Recognition of a dinoflagellate profilin by a minibinder

The starting design, an 81-residue helical minibinder, lay against profilin, an actin-binding protein, here from Dinophyceae.

Target: MAEEANWDNTLEEWLITEGFCCAAGLAQGADGMFYAAAPAAEEAGWGIIFKDDHEEDIMQDDDSTKKVTINEPSALKQVAETGSAPASGLWLGGHKYRVVQKDMAFESGEHTFAWILGAMPKKGVHIVRTPNGQIIAALYDEEKSQTSGNCKRVVLAFAEYLAGMGY

Starting binder: MTEEEKEKVRRTLKSLSKEDLREIAEDVEKEAEYFQIVMTFFYVAEKNGVSMPDNISQEYSKEANEIITDMLIEFIKENLQ

The binder's third helix set Phe35, Met39, Phe42 and Tyr43 against the target's strands around Arg98, Val100 and Ala119 and the adjoining Pro121. The next binder loop paired its backbone with the target's Val99, while binder Glu46 and Asp54 formed salt bridges with the target's Lys96 and Arg98. All structures and effects on binding were computed, not measured. Each trial altered the best design so far, called the parent.

The first variant, Glu23→Ala, Pro53→Asn and Gln58→Arg, was predicted to bind more weakly than its parent. Arg58 found the target's Asp61, but Asn53 hydrogen-bonded to the target's Met59 backbone where proline had engaged Arg98. The binder shifted and its Asp54 lost both salt bridges, which may have outweighed the new one.

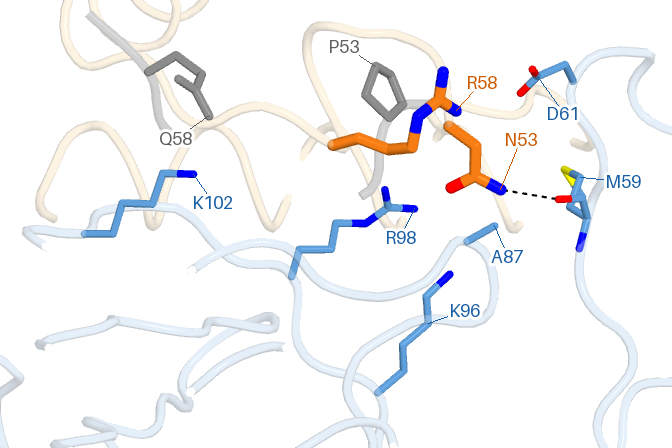
Pro53→Asn and Gln58→Arg near target Met59, Asp61 and Arg98, with old side chains gray, new ones orange and target residues blue. Only one of the repeated predictions is pictured each time, with dashes for its possible hydrogen bonds; a bond that most other predictions lack is treated as absent in the text.

The Met52→Phe and Asp54→Tyr variant was built from the same parent and was the weaker predicted binder. It could not be docked reliably. Both loop positions had bonded to the target's strand, and tyrosine could not supply aspartate's charge.

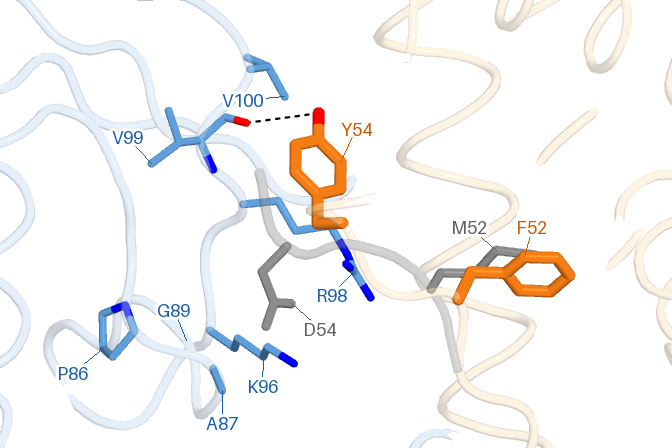
Met52→Phe and Asp54→Tyr near target Lys96, Arg98 and Val99.

With Lys30→Met and Glu46→Lys, predicted binding went down, again without a dependable placement. Methionine could not keep the salt bridge to the target's Glu142, and lysine at 46 would face the target's Lys96 and Arg98, probably turning attraction into repulsion.

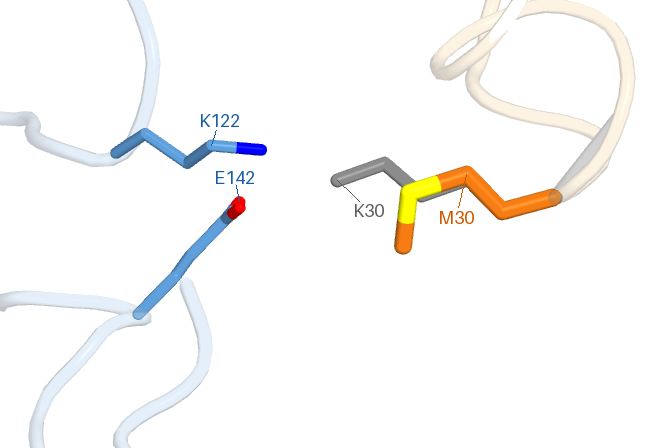
Lys30→Met, overlaid on the parent's pose, near target Lys122 and Glu142.

Pro53→Lys and Asp54→Pro left the modelled hold far looser, and the binding mode uncertain. Proline has neither the charge nor the backbone NH of Asp54, and the lysine added positive charge near the target's Arg98.

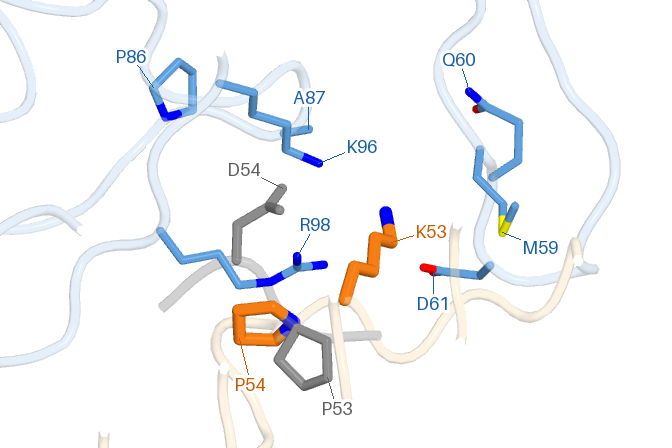
Pro53→Lys and Asp54→Pro, overlaid on the parent's pose, near target Lys96 and Arg98.

Ser51→Ala and Asp54→Glu reinforced the predicted interaction, and this variant became the parent. Glutamate, one carbon longer, kept both salt bridges and the backbone bond while also packing against the target's Gly89, Lys96 and Arg98. Ala51 still touched the target's Met59 and bonded to Asp63 through its backbone. The added packing plausibly offset the contacts lost by binder Ser57.

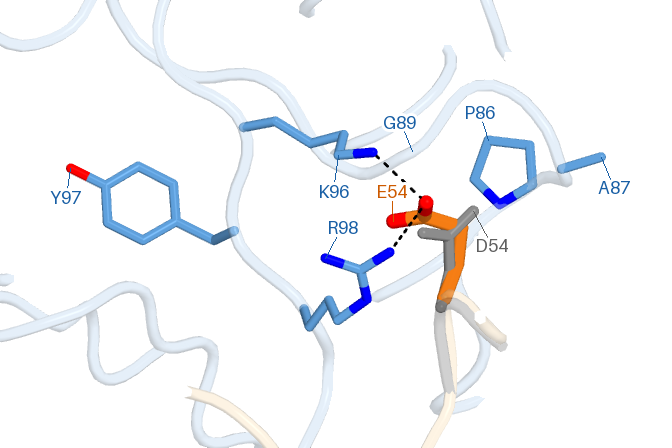
Asp54→Glu near target Gly89, Lys96 and Arg98.

Taken together, Met39→Leu and Phe42→Ile appeared to disfavor binding in the model. Ile42 still met the target's Arg98, but Leu39, while gaining that residue, lost Val100 and Pro121. A branched side chain may span this surface less well than flexible methionine.

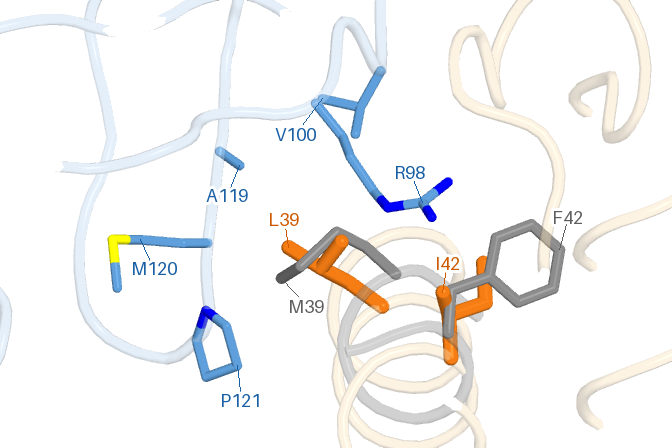
Met39→Leu and Phe42→Ile near target Arg98, Val100 and Pro121.

The Glu46→Thr and Pro53→Trp variant, set against the parent, was a much weaker predicted binder. Trp53 kept the backbone bond to the target's Arg98, but short, neutral threonine gave up the salt bridges to Lys96 and Arg98, and the binder moved. The missing charge was a likely contributor.

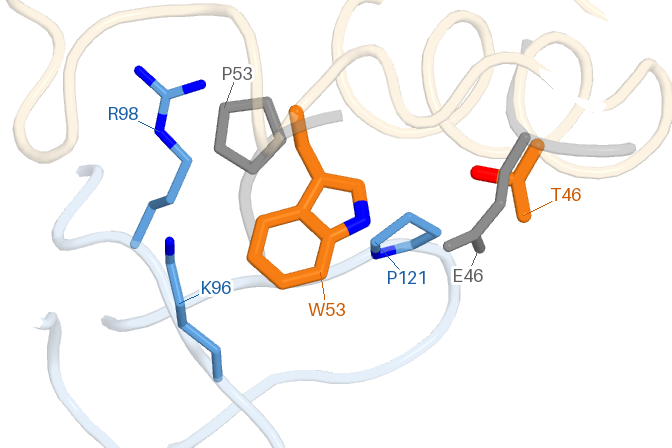
Glu46→Thr and Pro53→Trp near target Lys96 and Arg98, with the parent overlaid on the new pose.

The next variant carried Glu23→Lys, Thr40→Val and Ser61→Gln and was predicted to be much the stronger binder. Where serine had made no lasting contact, the longer Gln61 hydrogen-bonded to the target's Val100 backbone. Val40 only grazed the target's Pro121, and Lys23 had no stable partner. Binder Gln36 took up the target's Glu142 as two salt bridges from the second helix lapsed. The reach of Gln61 offered one explanation, though it was not tested alone. All three substitutions were carried forward.

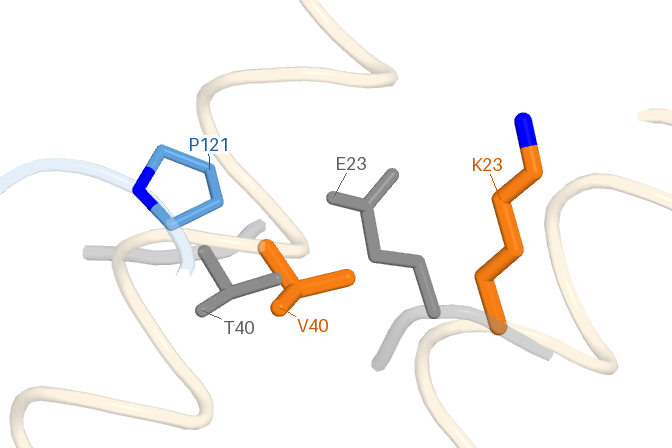
Thr40→Val and Glu23→Lys, with target Pro121.

With Ile56→Pro and Ile73→Glu, predicted binding went up, giving a new parent. Proline surrendered isoleucine's backbone bond to the target's Val99 and its packing on Val100, and position 73 had no steady contact before or after. Elsewhere, binder Tyr34 and Phe35 engaged the target's Gln101. The local contacts did not explain the gain, although proline may have stiffened the loop.

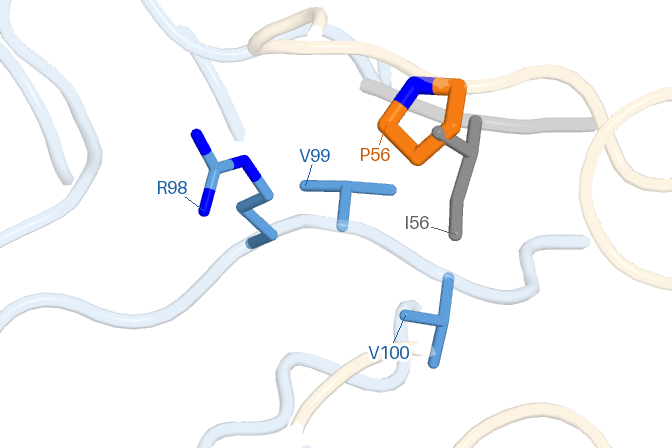
Ile56→Pro near target Arg98, Val99 and Val100.

Ala51→Tyr and Asn55→Val left the predicted hold far looser. Tyr51 still lay against the target's Met59 and Asp61, but valine lacked the amide with which Asn55 had bonded to the target's Ala85 backbone. Neighboring Glu54 also lost its packing on the target's Ala87 and Gly89, suggesting that the loop had been unseated.

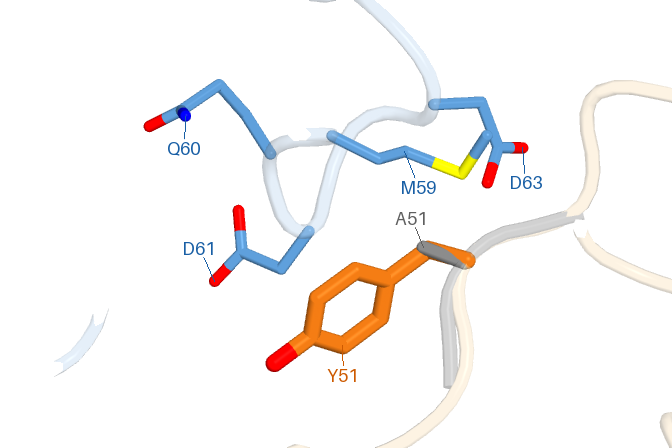
Ala51→Tyr near target Met59, Gln60, Asp61 and Asp63.

Phe35→Tyr, Gln36→Phe and Glu54→Asp severely undermined the modelled interaction, and no reliable complex emerged. Tyrosine brought a hydroxyl to a largely nonpolar patch, and phenylalanine could not replace the hydrogen bond from Gln36 to the target's Met120 backbone. Aspartate had served at 54 in the starting design, so it seemed unlikely to be the whole cause.

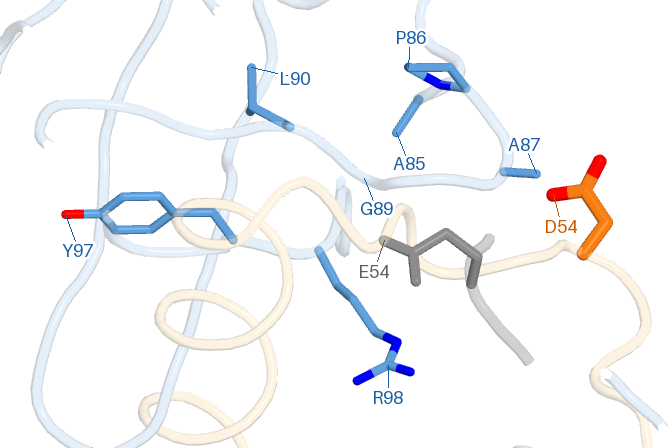
Glu54→Asp, overlaid on the parent's pose, near target Ala87, Gly89 and Arg98.

As a group, Tyr43→Asp, Gln58→Met and Gln61→Asp appeared strongly to disfavor predicted binding. Asp43 still touched the target's Pro121, and position 58 had only a marginal contact to lose. Asp61, shorter and unable to donate a side-chain hydrogen bond, lost the target's Val100, consistent with a useful role for glutamine.

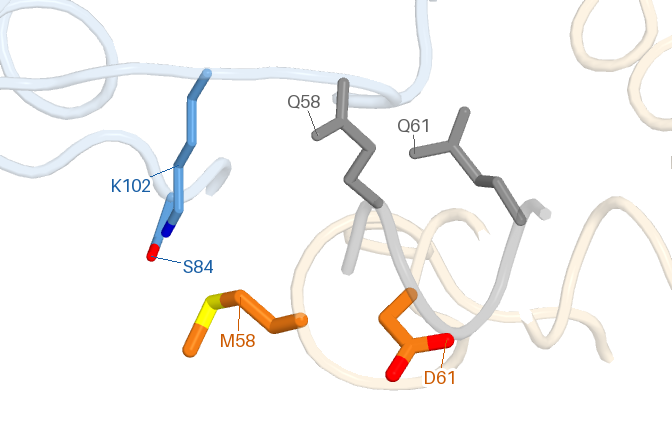
Gln61→Asp and Gln58→Met near target Ser84 and Lys102, with the parent overlaid on the new pose.

The Tyr43→His, Gly49→Thr and Val50→Ser variant was expected to bind far more weakly than the parent. His43 stayed on the target's Pro121, Ser50 remained peripheral, and Thr49 added hydrogen bonds to the target's Arg98. Binder Tyr34 and Phe35, however, both lost the target's Gln101, so the new bonds may have come at the expense of the helix's fit.

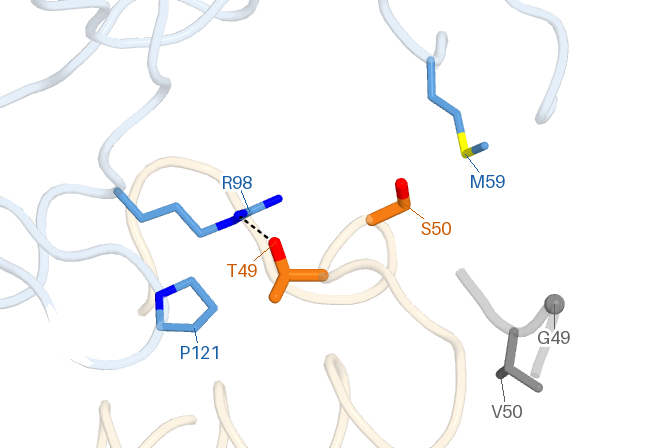
Gly49→Thr and Val50→Ser near target Met59, Arg98 and Pro121, with the parent overlaid on the new pose.

Built from the same parent, the Tyr43→Arg and Asn55→Tyr variant was by far the weaker predicted binder. The binder shifted, and neither new side chain found a lasting partner. Losing both the ring on the target's Pro121 and the amide at its Ala85 probably removed two separate anchors.

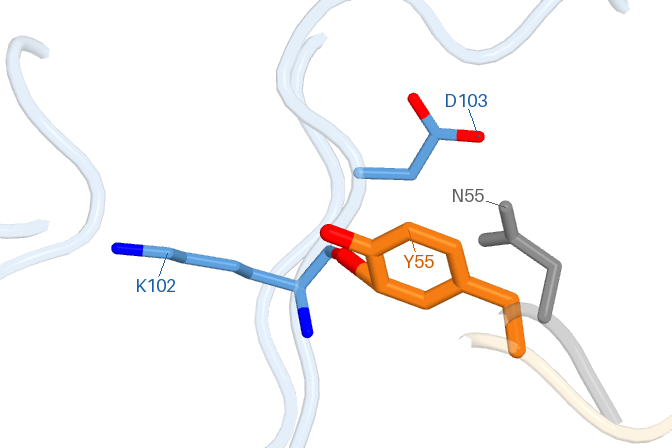
Asn55→Tyr near target Lys102 and Asp103, with the parent overlaid on the new pose.

With Gln36→Thr and Glu46→Arg, predicted binding fell sharply, leaving no trustworthy pose. Threonine was probably too short to reach the target's Met120 backbone, and arginine, like lysine earlier, put a positive charge where glutamate had paired with the target's Arg98.

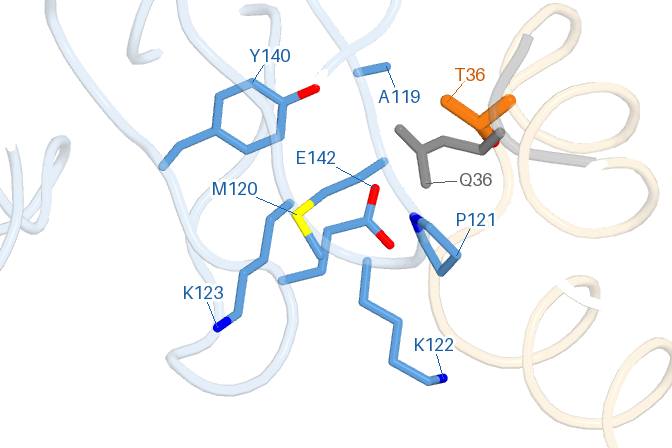
Gln36→Thr, overlaid on the parent's pose, near target Met120 and Glu142.

Phe35→Trp and Gly49→Ala left the computed hold about as it was, and the parent was retained. The larger ring kept the target's Val100, Leu117 and Ala119 and traded Gln101 for Ser148, while Ala49 stayed at the margin. The patch seemed to have room for either ring.

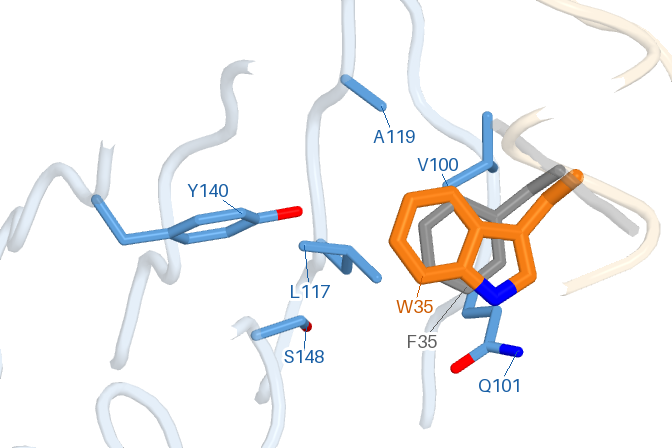
Phe35→Trp near target Val100, Leu117, Ala119 and Ser148.

Phe35→Lys and Pro53→Phe undermined the predicted interaction. Lysine lay along the target's Val100 and Leu117 and hydrogen-bonded to Gln101, but it lost Ala119, and binder Tyr34 lost its own bond to that glutamine. Phe53 kept the backbone bond to the target's Arg98. A charged chain may have covered the nonpolar patch less well than a ring.

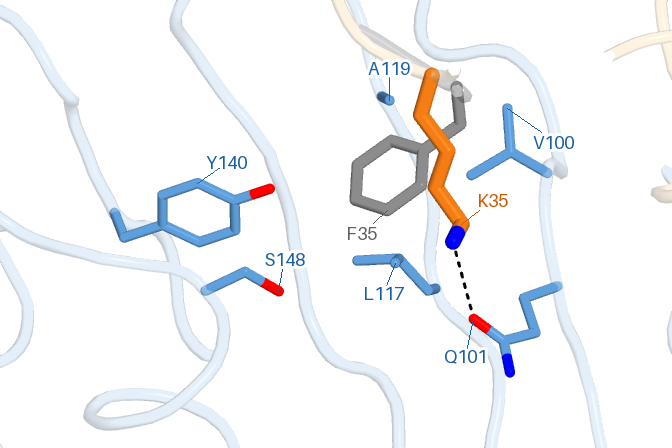
Phe35→Lys near target Val100, Gln101, Leu117 and Ala119.

The best design was therefore that of the ninth trial, combining Glu23→Lys, Thr40→Val, Ser51→Ala, Asp54→Glu, Ile56→Pro, Ser61→Gln and Ile73→Glu. Its interface was confidently modelled, and it was predicted to bind far better than the start.

Final binder: MTEEEKEKVRRTLKSLSKEDLRKIAEDVEKEAEYFQIVMVFFYVAEKNGVAMPENPSQEYQKEANEIITDMLEEFIKENLQ

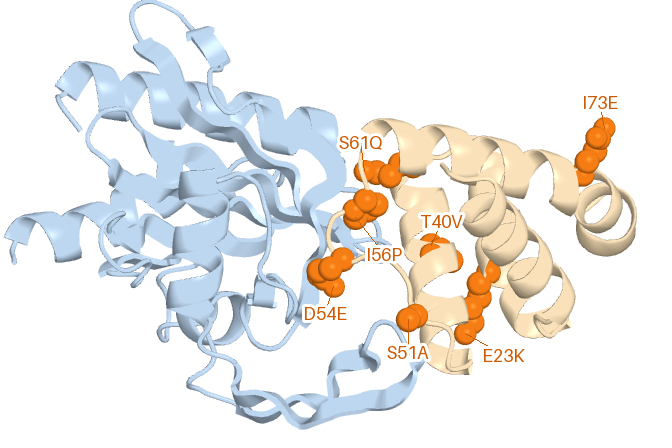
The final complex, with the target pale blue, the binder pale orange and the substituted side chains as orange spheres.

Because substitutions always came in groups, preferences at single positions remained inferences. On the binder's third helix, the predictions favored phenylalanine or tryptophan at 35 and methionine at 39 over the target's Val100, Leu117 and Ala119 patch, with Phe42 on the target's Arg98 and Tyr43 on its Pro121. They favored glutamates at binder positions 46 and 54, facing the target's Lys96 and Arg98, and amide side chains at 36, 55 and 61, reaching the target's backbone at Met120, Ala85 and Val100. In the binder's loop, a small residue at 51 and prolines at 53 and 56 suited the models. The predictions argued against positive charge at 35 or 46, loss of the acid at 46 or 54, replacement of Tyr43 or Pro53, and new contacts gained by displacing established ones.